# Designing a minibinder for a strand edge on a DUF1131 protein

An exposed β-strand poses a mixed chemical problem. Its backbone needs hydrogen-bond partners in the right register, while its side chains may call for nonpolar cover at one position and an opposite charge at the next. The target here, a DUF1131 domain-containing protein from Caulobacterales, offers such a strand, with hydrophobic residues set between acidic and basic ones. All structures and outcomes below are model predictions, and experiments might show different binding effects.

Target sequence: MLRPLILAALPLALAACGPADKPKSAPAAASPAPVLTERQTADGGVDRFTPYLSGPLALDEFSVGPLMAQTEFSMEAIKPRFPKAKVEGVFMRNDGAKSTLIGVSVEQGGGVLEIHGNPGTATVGDIRVTGGSPKGPRGETLGLKWANADMDYPRCWMGKDRDAHAVICTQPGEPALRYIFAVPGWTQDVMPPEAVLQEKAVLREFLWRGGAPTR

Starting binder, 70 residues: GISIKVYHIDDGNFTPTEYRRDDDDDDDDDDELEELSEFSEEDFRRLLRVMGVSEEEIEREVERLRRAQR

Predicted starting complex, target first:
């Protein structure tokens, strides 16, 4: 049974009305950003600092470089985070699913990103890192062989549509990240045997699945 | 100008093209909009808004797209 985590992090624990006026629940998730969600502007307003990519692109469960789940899906919000990048609009037509996606393309810091919006909010949703020299949470780079990626075969499955003929894997504790392996020469619609992945599969893309909090 | 990457995905294969309209280009040709003719006008408007294109320019681009879809 999945437990929804829909609580907006409020720092007003029990302290407000009774007991400890210390933070009744120092916002568990918000504590890592103790300066608050609305850091100072002009002496106390909203966040005056927009993170930007100044070195190699790194990604983990929570972010892709300077992008996170709450980043607005707009050129205005995205472009300042990549000050040296070529930033372009993206249309993507999937013939199999007869669907269209819009997105923003970015290339900076040794990363090639394709950013799509979250349909339910005005924020970034899925982010694919399709080229360059990105680094995953354990140093994974594009071109990494499946044999060397410490992947667990049962946590892998066959892609479809956009990911046709690729194998998608996940790691424990990283529900937002998918590792997409190309399997050269494999055109069947069945999962390759593990021996084939060991021999041929190479990491082609990262897919970070951000967006609105859901269960 | 406006620069848009267009991808067509067929069975995992990407067929990339690019729509680019430069303000300085003497050849403002509707033929380049044929690359976008398969996309809905609504999605085109959404993308242009995400890109920060003014509503006035969006209407001009949509009009060009309509002609290319005939």
């Amino acid at each position: 049974m999945l437990r929804p985590l829909i609580l907006a992090a409020l720092p007003l624990a029990l302290a407000a009305c009774g007991p400890a006026d210390k933070p009744k629940s120092a916002p568990a998730a918000a504590s890592p950003a103790p300066v608050l969600t609305e850091r100072q502007t002009a002496d106390g307003g909203v966040d005056r600092f927009t993170p930007y990519l100044s070195g190699p692109l790194a990604l983990d469960e929570f972010s892709v470089g300077p992008l996170m789940a709450q980043t607005e899906f707009s050129m205005e919000a995205i472009k300042p985070r990549f000050p040296k990048a070529k930033v372009e609009g993206v249309f993507m037509r999937n013939d199999g699913a007869k669907s269209t996606l819009i997105g923003v393309s970015v290339e900076q810091g040794g990363g090639v990103l394709e950013i799509h919006g979250n349909p339910g909010t005005a924020t970034v949703g899925d982010i694919r890192v399709t080229g360059g020299s990105p680094k995953g949470p354990r140093g994974e780079t594009l071109g990494l062989k499946w044999a060397n990626a410490d992947m667990d075969y049962p946590r892998c499955w066959m892609g479809k549509d956009r990911d046709a003929h690729a194998v998608i894997c996940t790691q424990p504790g990283e529900p937002a990240l998918r590792y997409i392996f190309a399997v050269p020469g494999w055109t069947q619609d069945v999962m390759p045997p593990e021996a084939v992945l060991q021999e041929k599969a190479v990491l082609r893309e990262f897919l970070w699945r951000g967006g609105a909090p859901t269960r | 100008g406006i620069s848009i990457k267009v991808y067509h995905i067929d069975d995992g294969n990407f067929t990339p093209t690019e729509y680019r309209r430069d303000d300085d280009d003497d050849d403002d040709d509707d033929d380049e909009l044929e690359e976008l003719s398969e996309f809905s006008e609504e999605d085109f408007r959404r993308l242009l808004r995400v890109m920060g294109v003014s509503e006035e320019e969006i209407e001009r681009e949509v009009e060009r797209l309509r002609r290319a879809q005939r």

In the starting model, the binder's first strand paired with the target backbone from Gly89 to Asp95, and its second strand reached target Arg162. A long acidic loop led to a helix lying across target Phe91, Thr100 and Ile102. Each variant was made from the best design so far and compared with it.

## The start of the helix and the paired strand

Glu38→Gly left predicted binding essentially unchanged. The glutamate, at the start of the binder's helix, had only grazed target Arg93. With glycine there, the backbone hydrogen-bonded to that arginine, and binder Ile4 gained contact with target Phe91. These additions brought no net benefit, and the replacement was not kept.

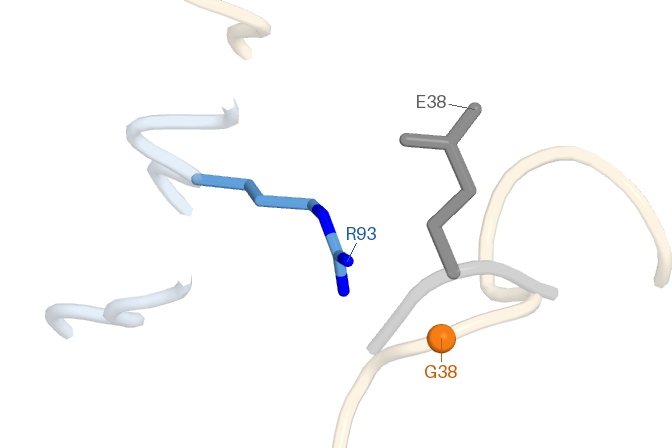
Glu38→Gly beside target Arg93, with the old side chain in gray, the new residue in orange and the target in blue, as in all the close-ups. The close-ups each come from a single predicted structure, whose polar contacts are dashed; a bond that most other predictions lack is treated as absent in the text.

Ile9→Val was about neutral by the score. Like isoleucine, valine at this first-strand position rested against target Met92 and Arg162 and formed backbone hydrogen bonds with Arg93 and Asp95. Both residues are β-branched and suit a strand, so the missing carbon probably mattered little. Isoleucine stayed.

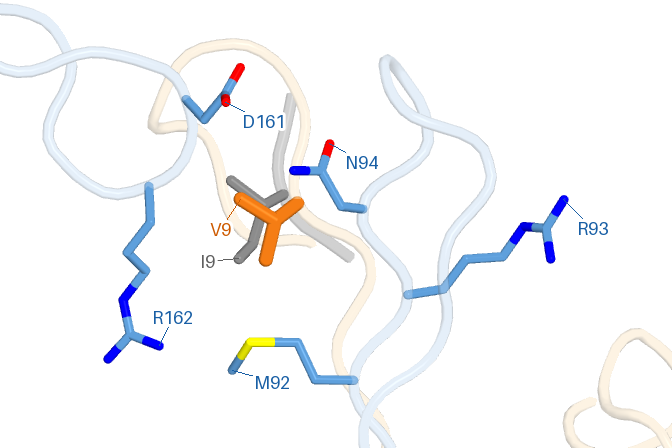
Ile9→Val among target Met92, Arg93, Asn94, Asp161 and Arg162.

Phe39→Ser was predicted to stabilize the complex. The phenylalanine had projected from the binder's helix onto target Phe91, Arg93 and Thr100, whereas serine merely brushed Lys98 and Thr100. However, the binder's loop now engaged the target: Leu33 lay against Phe91, and the backbones of Glu32 and Glu34 hydrogen-bonded to Arg93. Binder Ile9 lost its contact with Arg162 and its backbone bond to Asp95.

A plausible reading is that the large ring had occupied space that the loop could use better. A side chain with extensive contacts can still stand in the way of a more favorable arrangement. This variant became the best design so far.

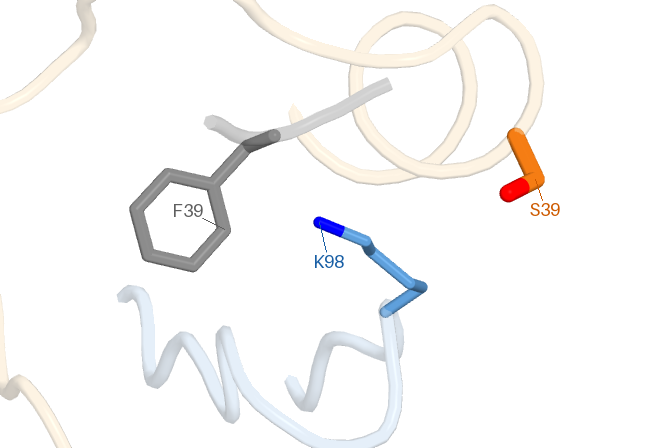
Phe39→Ser near target Lys98, with the old binder superimposed on the new pose.

## The second strand and the loop

Thr15→Arg reduced predicted binding. Neither residue made steady contact with the target from this second-strand position. Elsewhere, binder Ile4 lost contact with target Val90, Ser40 left Thr100, and Glu34 lost its backbone bond to Arg93. The effect was presumably indirect, perhaps because threonine supports the binder's own sheet better than arginine does. The variant was discarded.

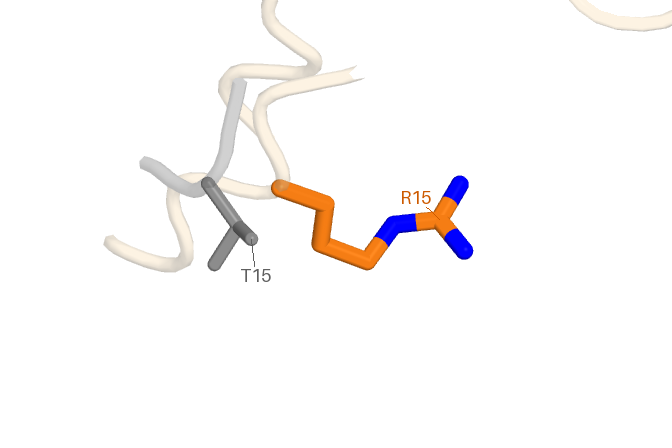
Thr15→Arg, with no target residue close enough to be drawn.

Pro16→Ile was strongly disfavored by the calculation. The proline, also in the second strand, had no steady target contact, and the variant could not be placed on the target with confidence. Isoleucine ordinarily suits a strand, and the contacts do not explain its effect in this sequence. Proline was retained.

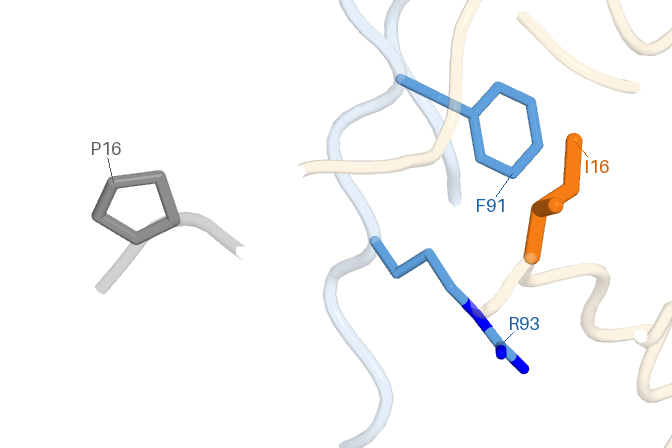
Pro16→Ile near target Phe91 and Arg93, with the variant overlaid on the earlier design's pose.

Thr15→Arg + Leu36→Met + Glu38→Gly was far inferior by the score and yielded no reliable pose. Of the original binder residues, only Leu36 in the loop had steadily touched the target, at Phe91 and Arg93. A more flexible methionine might cover that patch less well, but Thr15→Arg had already been unfavorable alone, so the blame cannot be placed on position 36. None of these replacements was kept.

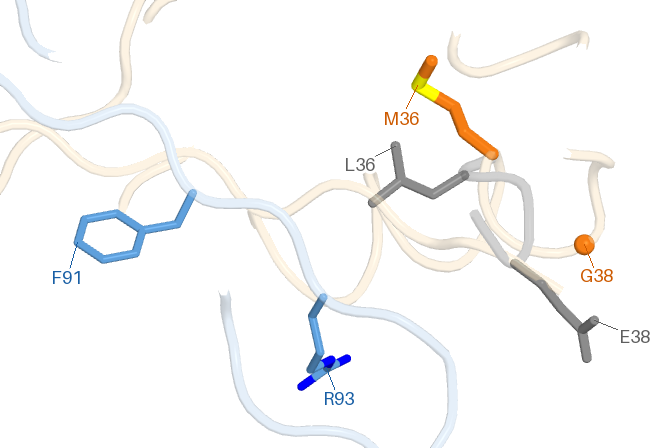
Leu36→Met and Glu38→Gly beside target Phe91 and Arg93.

Ser37→Lys was predicted to destabilize the complex. Neither side chain steadily touched the target from this position just before the helix. Binder Ile4 and Val6 gained contact with target Phe91, and Ile9 regained Arg162. Meanwhile, the loop lost its hold: Leu33 left Phe91, and Glu32 and Glu34 no longer hydrogen-bonded to Arg93. Serine often caps the start of a helix, so it may have helped to position the loop. It stayed in place.

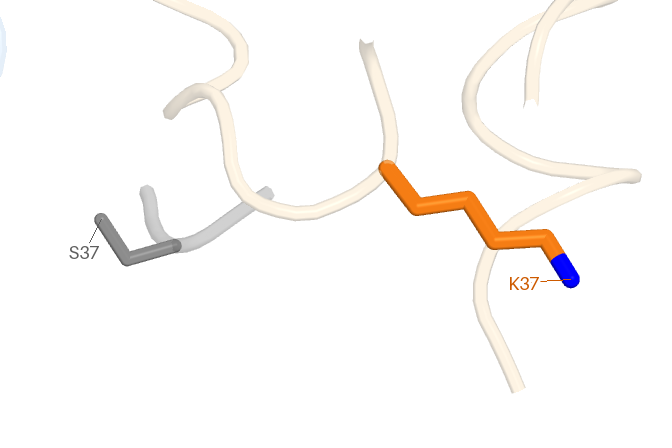
Ser37→Lys, with the old binder superimposed on the new pose and no target residue near enough to show.

## The helix face and the strand's polar contacts

Leu47→Met sharply reduced predicted binding. The leucine had reached from the binder's helix into a nonpolar patch formed by target Val90, Phe91 and Ile102, and no dependable pose emerged with methionine. The two residues are similar in size and both hydrophobic, which suggests that the patch is sensitive to shape and suits leucine's compact, branched tip. The variant was set aside.

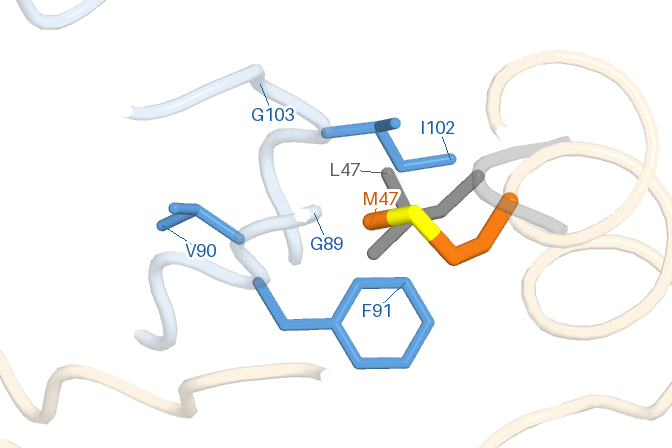
Leu47→Met against target Gly89, Val90, Phe91, Ile102 and Gly103.

Lys5→Arg + Ile9→Met + Arg46→Gln was heavily disfavored by the calculation, and the binder shifted on the target. In the first strand, Lys5 had formed salt bridges with target Glu88 and Glu107; arginine kept the backbone pairing but bridged only to Glu88. Met9 retained isoleucine's contacts with target Arg93 and Asn94 and added Met92. In the helix, Arg46 had leaned on target Ile102, while the shorter glutamine made no steady contact.

Binder Val6 gained contact with target Phe91, but Ile4 left Val90, and the hydrogen bonds from His8 to Asp95 and from Glu32 to Arg93 disappeared. With changes so widespread, no single replacement could be held responsible, and all were dropped.

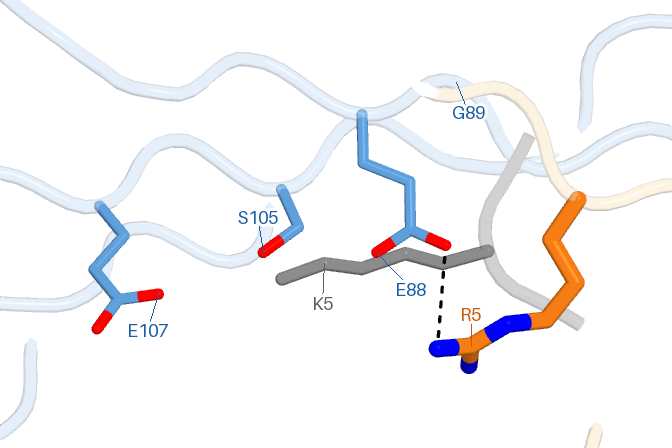
Lys5→Arg near target Glu88, Gly89, Ser105 and Glu107.

Phe44→Leu was predicted to destabilize the complex substantially. Both side chains reached target Phe91 from the binder's helix, and the only contact lost was the backbone bond from binder Glu34 to target Arg93. That hardly accounts for so large an effect. The aromatic ring may cover Phe91 more fully or support the binder's own core better, and it was retained.

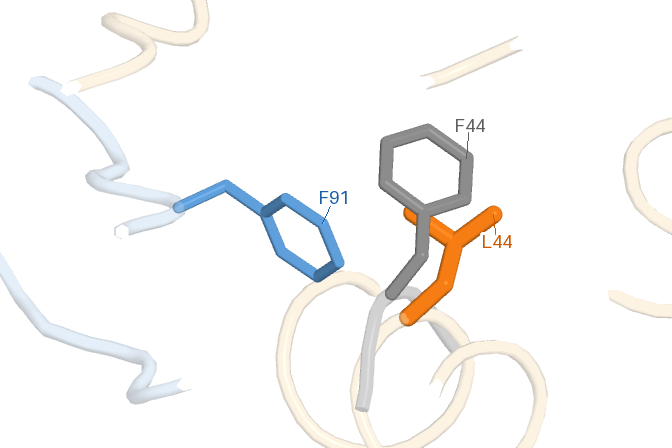
Phe44→Leu next to target Phe91.

Lys5→Val + Ile9→Val + Glu32→Ser proved far inferior by the score, with no trustworthy pose. Valine at binder position 5 could not reproduce lysine's salt bridges to target Glu88 and Glu107, making it a reasonable suspect. Ile9→Val had been neutral in the starting design, and Glu32 had bonded to target Arg93 through its backbone, which serine could in principle also do. The combination did not isolate a cause and was discarded.

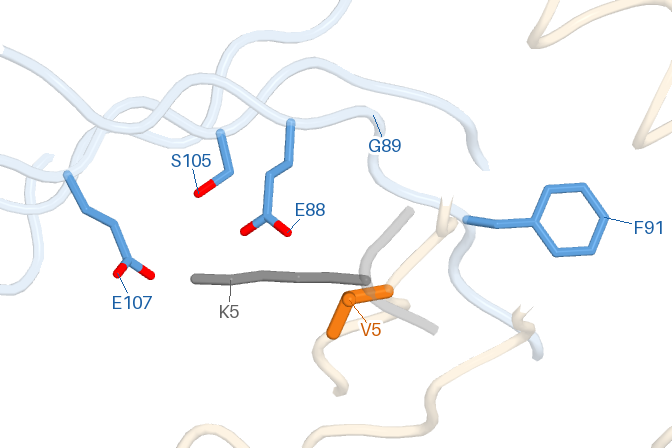
Lys5→Val near target Glu88, Gly89, Phe91, Ser105 and Glu107, with the variant overlaid on the earlier design's pose.

Lys5→Asn greatly reduced predicted binding, again leaving the pose uncertain. This time the binder's lysine was the only residue changed. Asparagine is polar, but it is short, uncharged and less suited to a strand. The result suggests that polarity alone is insufficient beside target Glu88 and Glu107, where a long, positive side chain can reach the carboxylates. Lysine stayed.

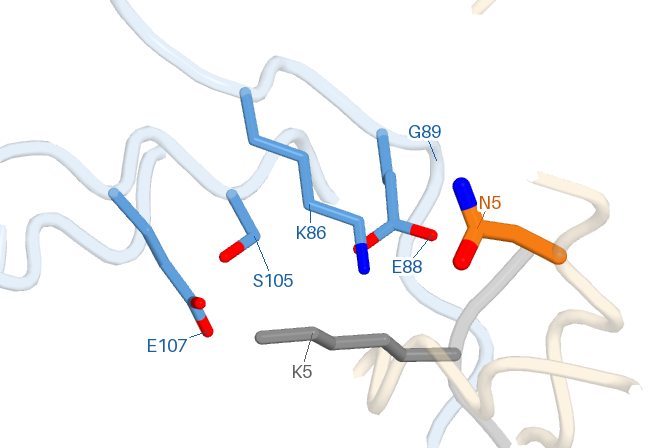
Lys5→Asn near target Lys86, Glu88, Gly89, Ser105 and Glu107, with the variant placed on the earlier design's pose.

## Nonpolar packing around the sheet

Phe14→Ile + Pro16→Ile + Glu32→Ile improved predicted binding. In the binder's second strand, Phe14 had touched target Met92 and Arg162, and isoleucine kept only the Arg162 contact. Position 16 still had no steady target contact. In the loop, Ile32 traded glutamate's backbone bond to target Arg93 for packing against Phe91.

Nonpolar cover for Phe91 may have helped, as may the strand-favoring isoleucines at positions 14 and 16, but their contributions could not be separated. Pro16→Ile had been strongly disfavored alone, which shows how much a replacement's effect can depend on the rest of the sequence. All three were carried forward in the new best design so far.

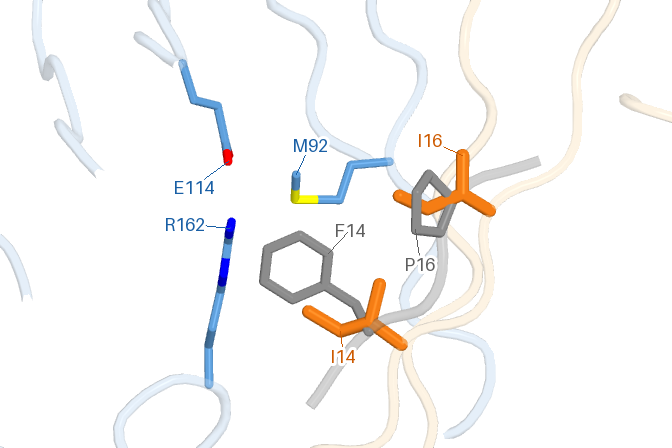
Phe14→Ile and Pro16→Ile, with target Met92, Glu114 and Arg162.

Ile9→Leu was predicted to destabilize the complex severely, and the model found no convincing placement. In the current binder, Ile9 lay against target Met92 and paired through its backbone with Arg93 and Asp95. Leucine has the same atoms but branches farther from the backbone. Together with the earlier tolerance of valine, this suggests that β-branching matters here more than size. The replacement was not kept.

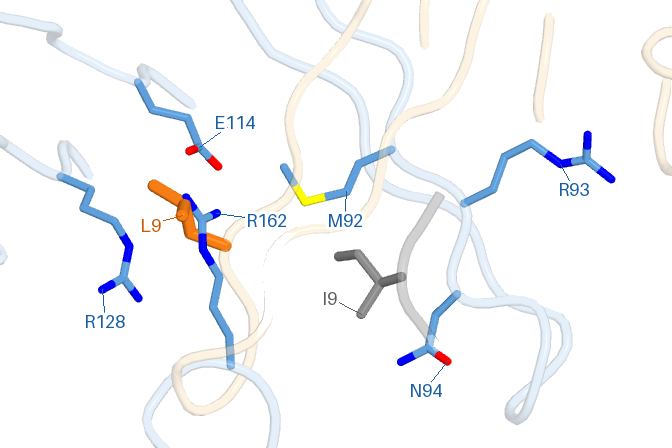
Ile9→Leu among target Met92, Arg93, Asn94, Glu114, Arg128 and Arg162, with the variant overlaid on the earlier design's pose.

Thr15→Arg, applied to this newer design, was strongly disfavored by the calculation. The binder's threonine still had no steady target contact, yet the variant lacked a reliable pose. The contacts offer no direct explanation, though the result again fits a role in supporting the binder's sheet. Threonine remained.

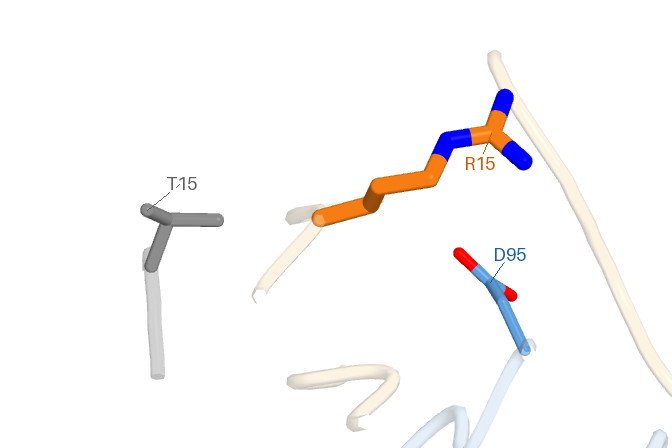
Thr15→Arg near target Asp95, with the variant placed on the earlier design's pose.

## The nonpolar patch and its acidic neighbors

With Leu47→Tyr, predicted binding fell steeply and the complex could not be modelled confidently. The binder's leucine had sat against target Phe91 and Ile102. Tyrosine would bring a larger, rigid ring and a hydroxyl group into that space. As with methionine, a poor match in shape is a likely cause, and leucine was kept.

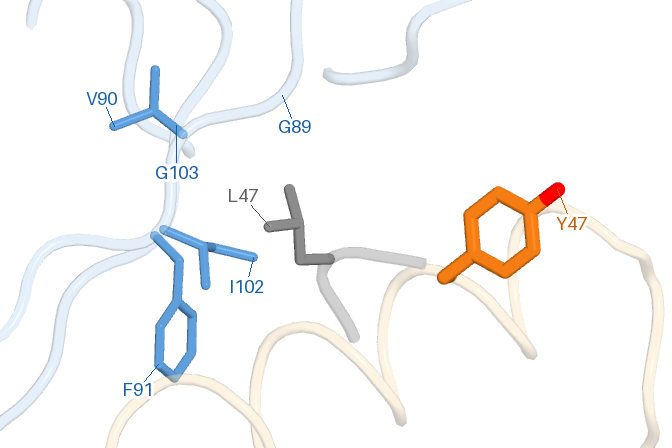
Leu47→Tyr against target Gly89, Val90, Phe91, Ile102 and Gly103, with the variant overlaid on the earlier design's pose.

Lys5→Arg made no clear difference to predicted binding. Arginine preserved the packing against target Glu88, the salt bridge to Glu107 and the backbone bonds to Gly89 and Phe91. Elsewhere, binder Arg20 came near the similarly charged target Lys86. The result supports a preference for a long, positive side chain. It also hints that arginine was not the main problem in the earlier combination with Met9 and Gln46, although the background differed. Lysine was left in place.

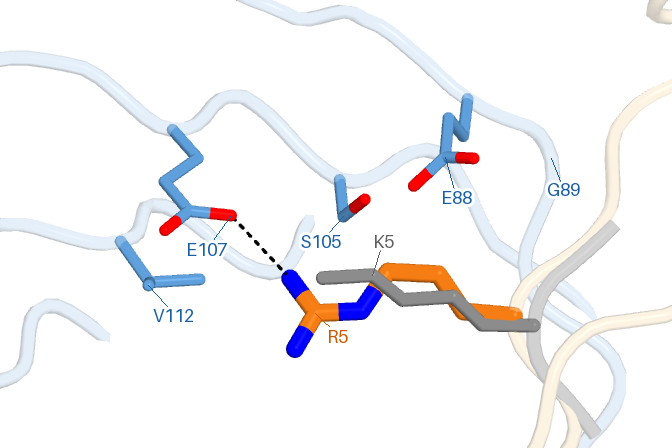
Lys5→Arg near target Glu88, Gly89, Ser105, Glu107 and Val112.

## The resulting complex

The best design overall carried Phe14→Ile + Pro16→Ile + Glu32→Ile + Phe39→Ser. It was far superior to the starting binder by the score, and its interface was predicted with confidence.

Its sequence: GISIKVYHIDDGNITITEYRRDDDDDDDDDDILEELSESSEEDFRRLLRVMGVSEEEIEREVERLRRAQR

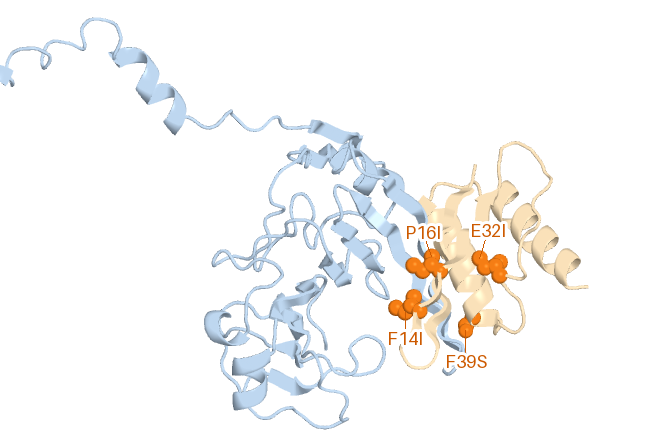
The whole final complex, with the target in pale blue, the binder in pale orange and the side chains that differ from the start as orange spheres.

## What this target wants from a binder

The predictions favor a binder strand that pairs with the target backbone at Gly89, Phe91, Arg93 and Asp95. Along it, binder Ile4 and Tyr7 cover target Val90, while Tyr7 and Ile9 meet Met92. Position 9 appears to suit a β-branched residue rather than leucine. Position 5 favors lysine or arginine beside target Glu88 and Glu107, and short, uncharged residues are best avoided there.

Target Phe91 is the center of the modelled side-chain packing, surrounded by binder Ile32, Leu36, Phe44 and Leu47. The calculations prefer phenylalanine to leucine at position 44, and leucine to methionine or tyrosine at 47. Farther along the helix, binder Arg46 lies on target Ile102, Val50 meets Phe73 and Ser74, and Met51 meets Met75.

At binder position 39, the predictions favor a small serine over a bulky ring, apparently leaving room for the loop to reach target Phe91 and Arg93. They also favor keeping Thr15 and Ser37 over arginine and lysine, respectively, although neither steadily touches the target. Isoleucines at 14, 16 and 32 are supported only as a set.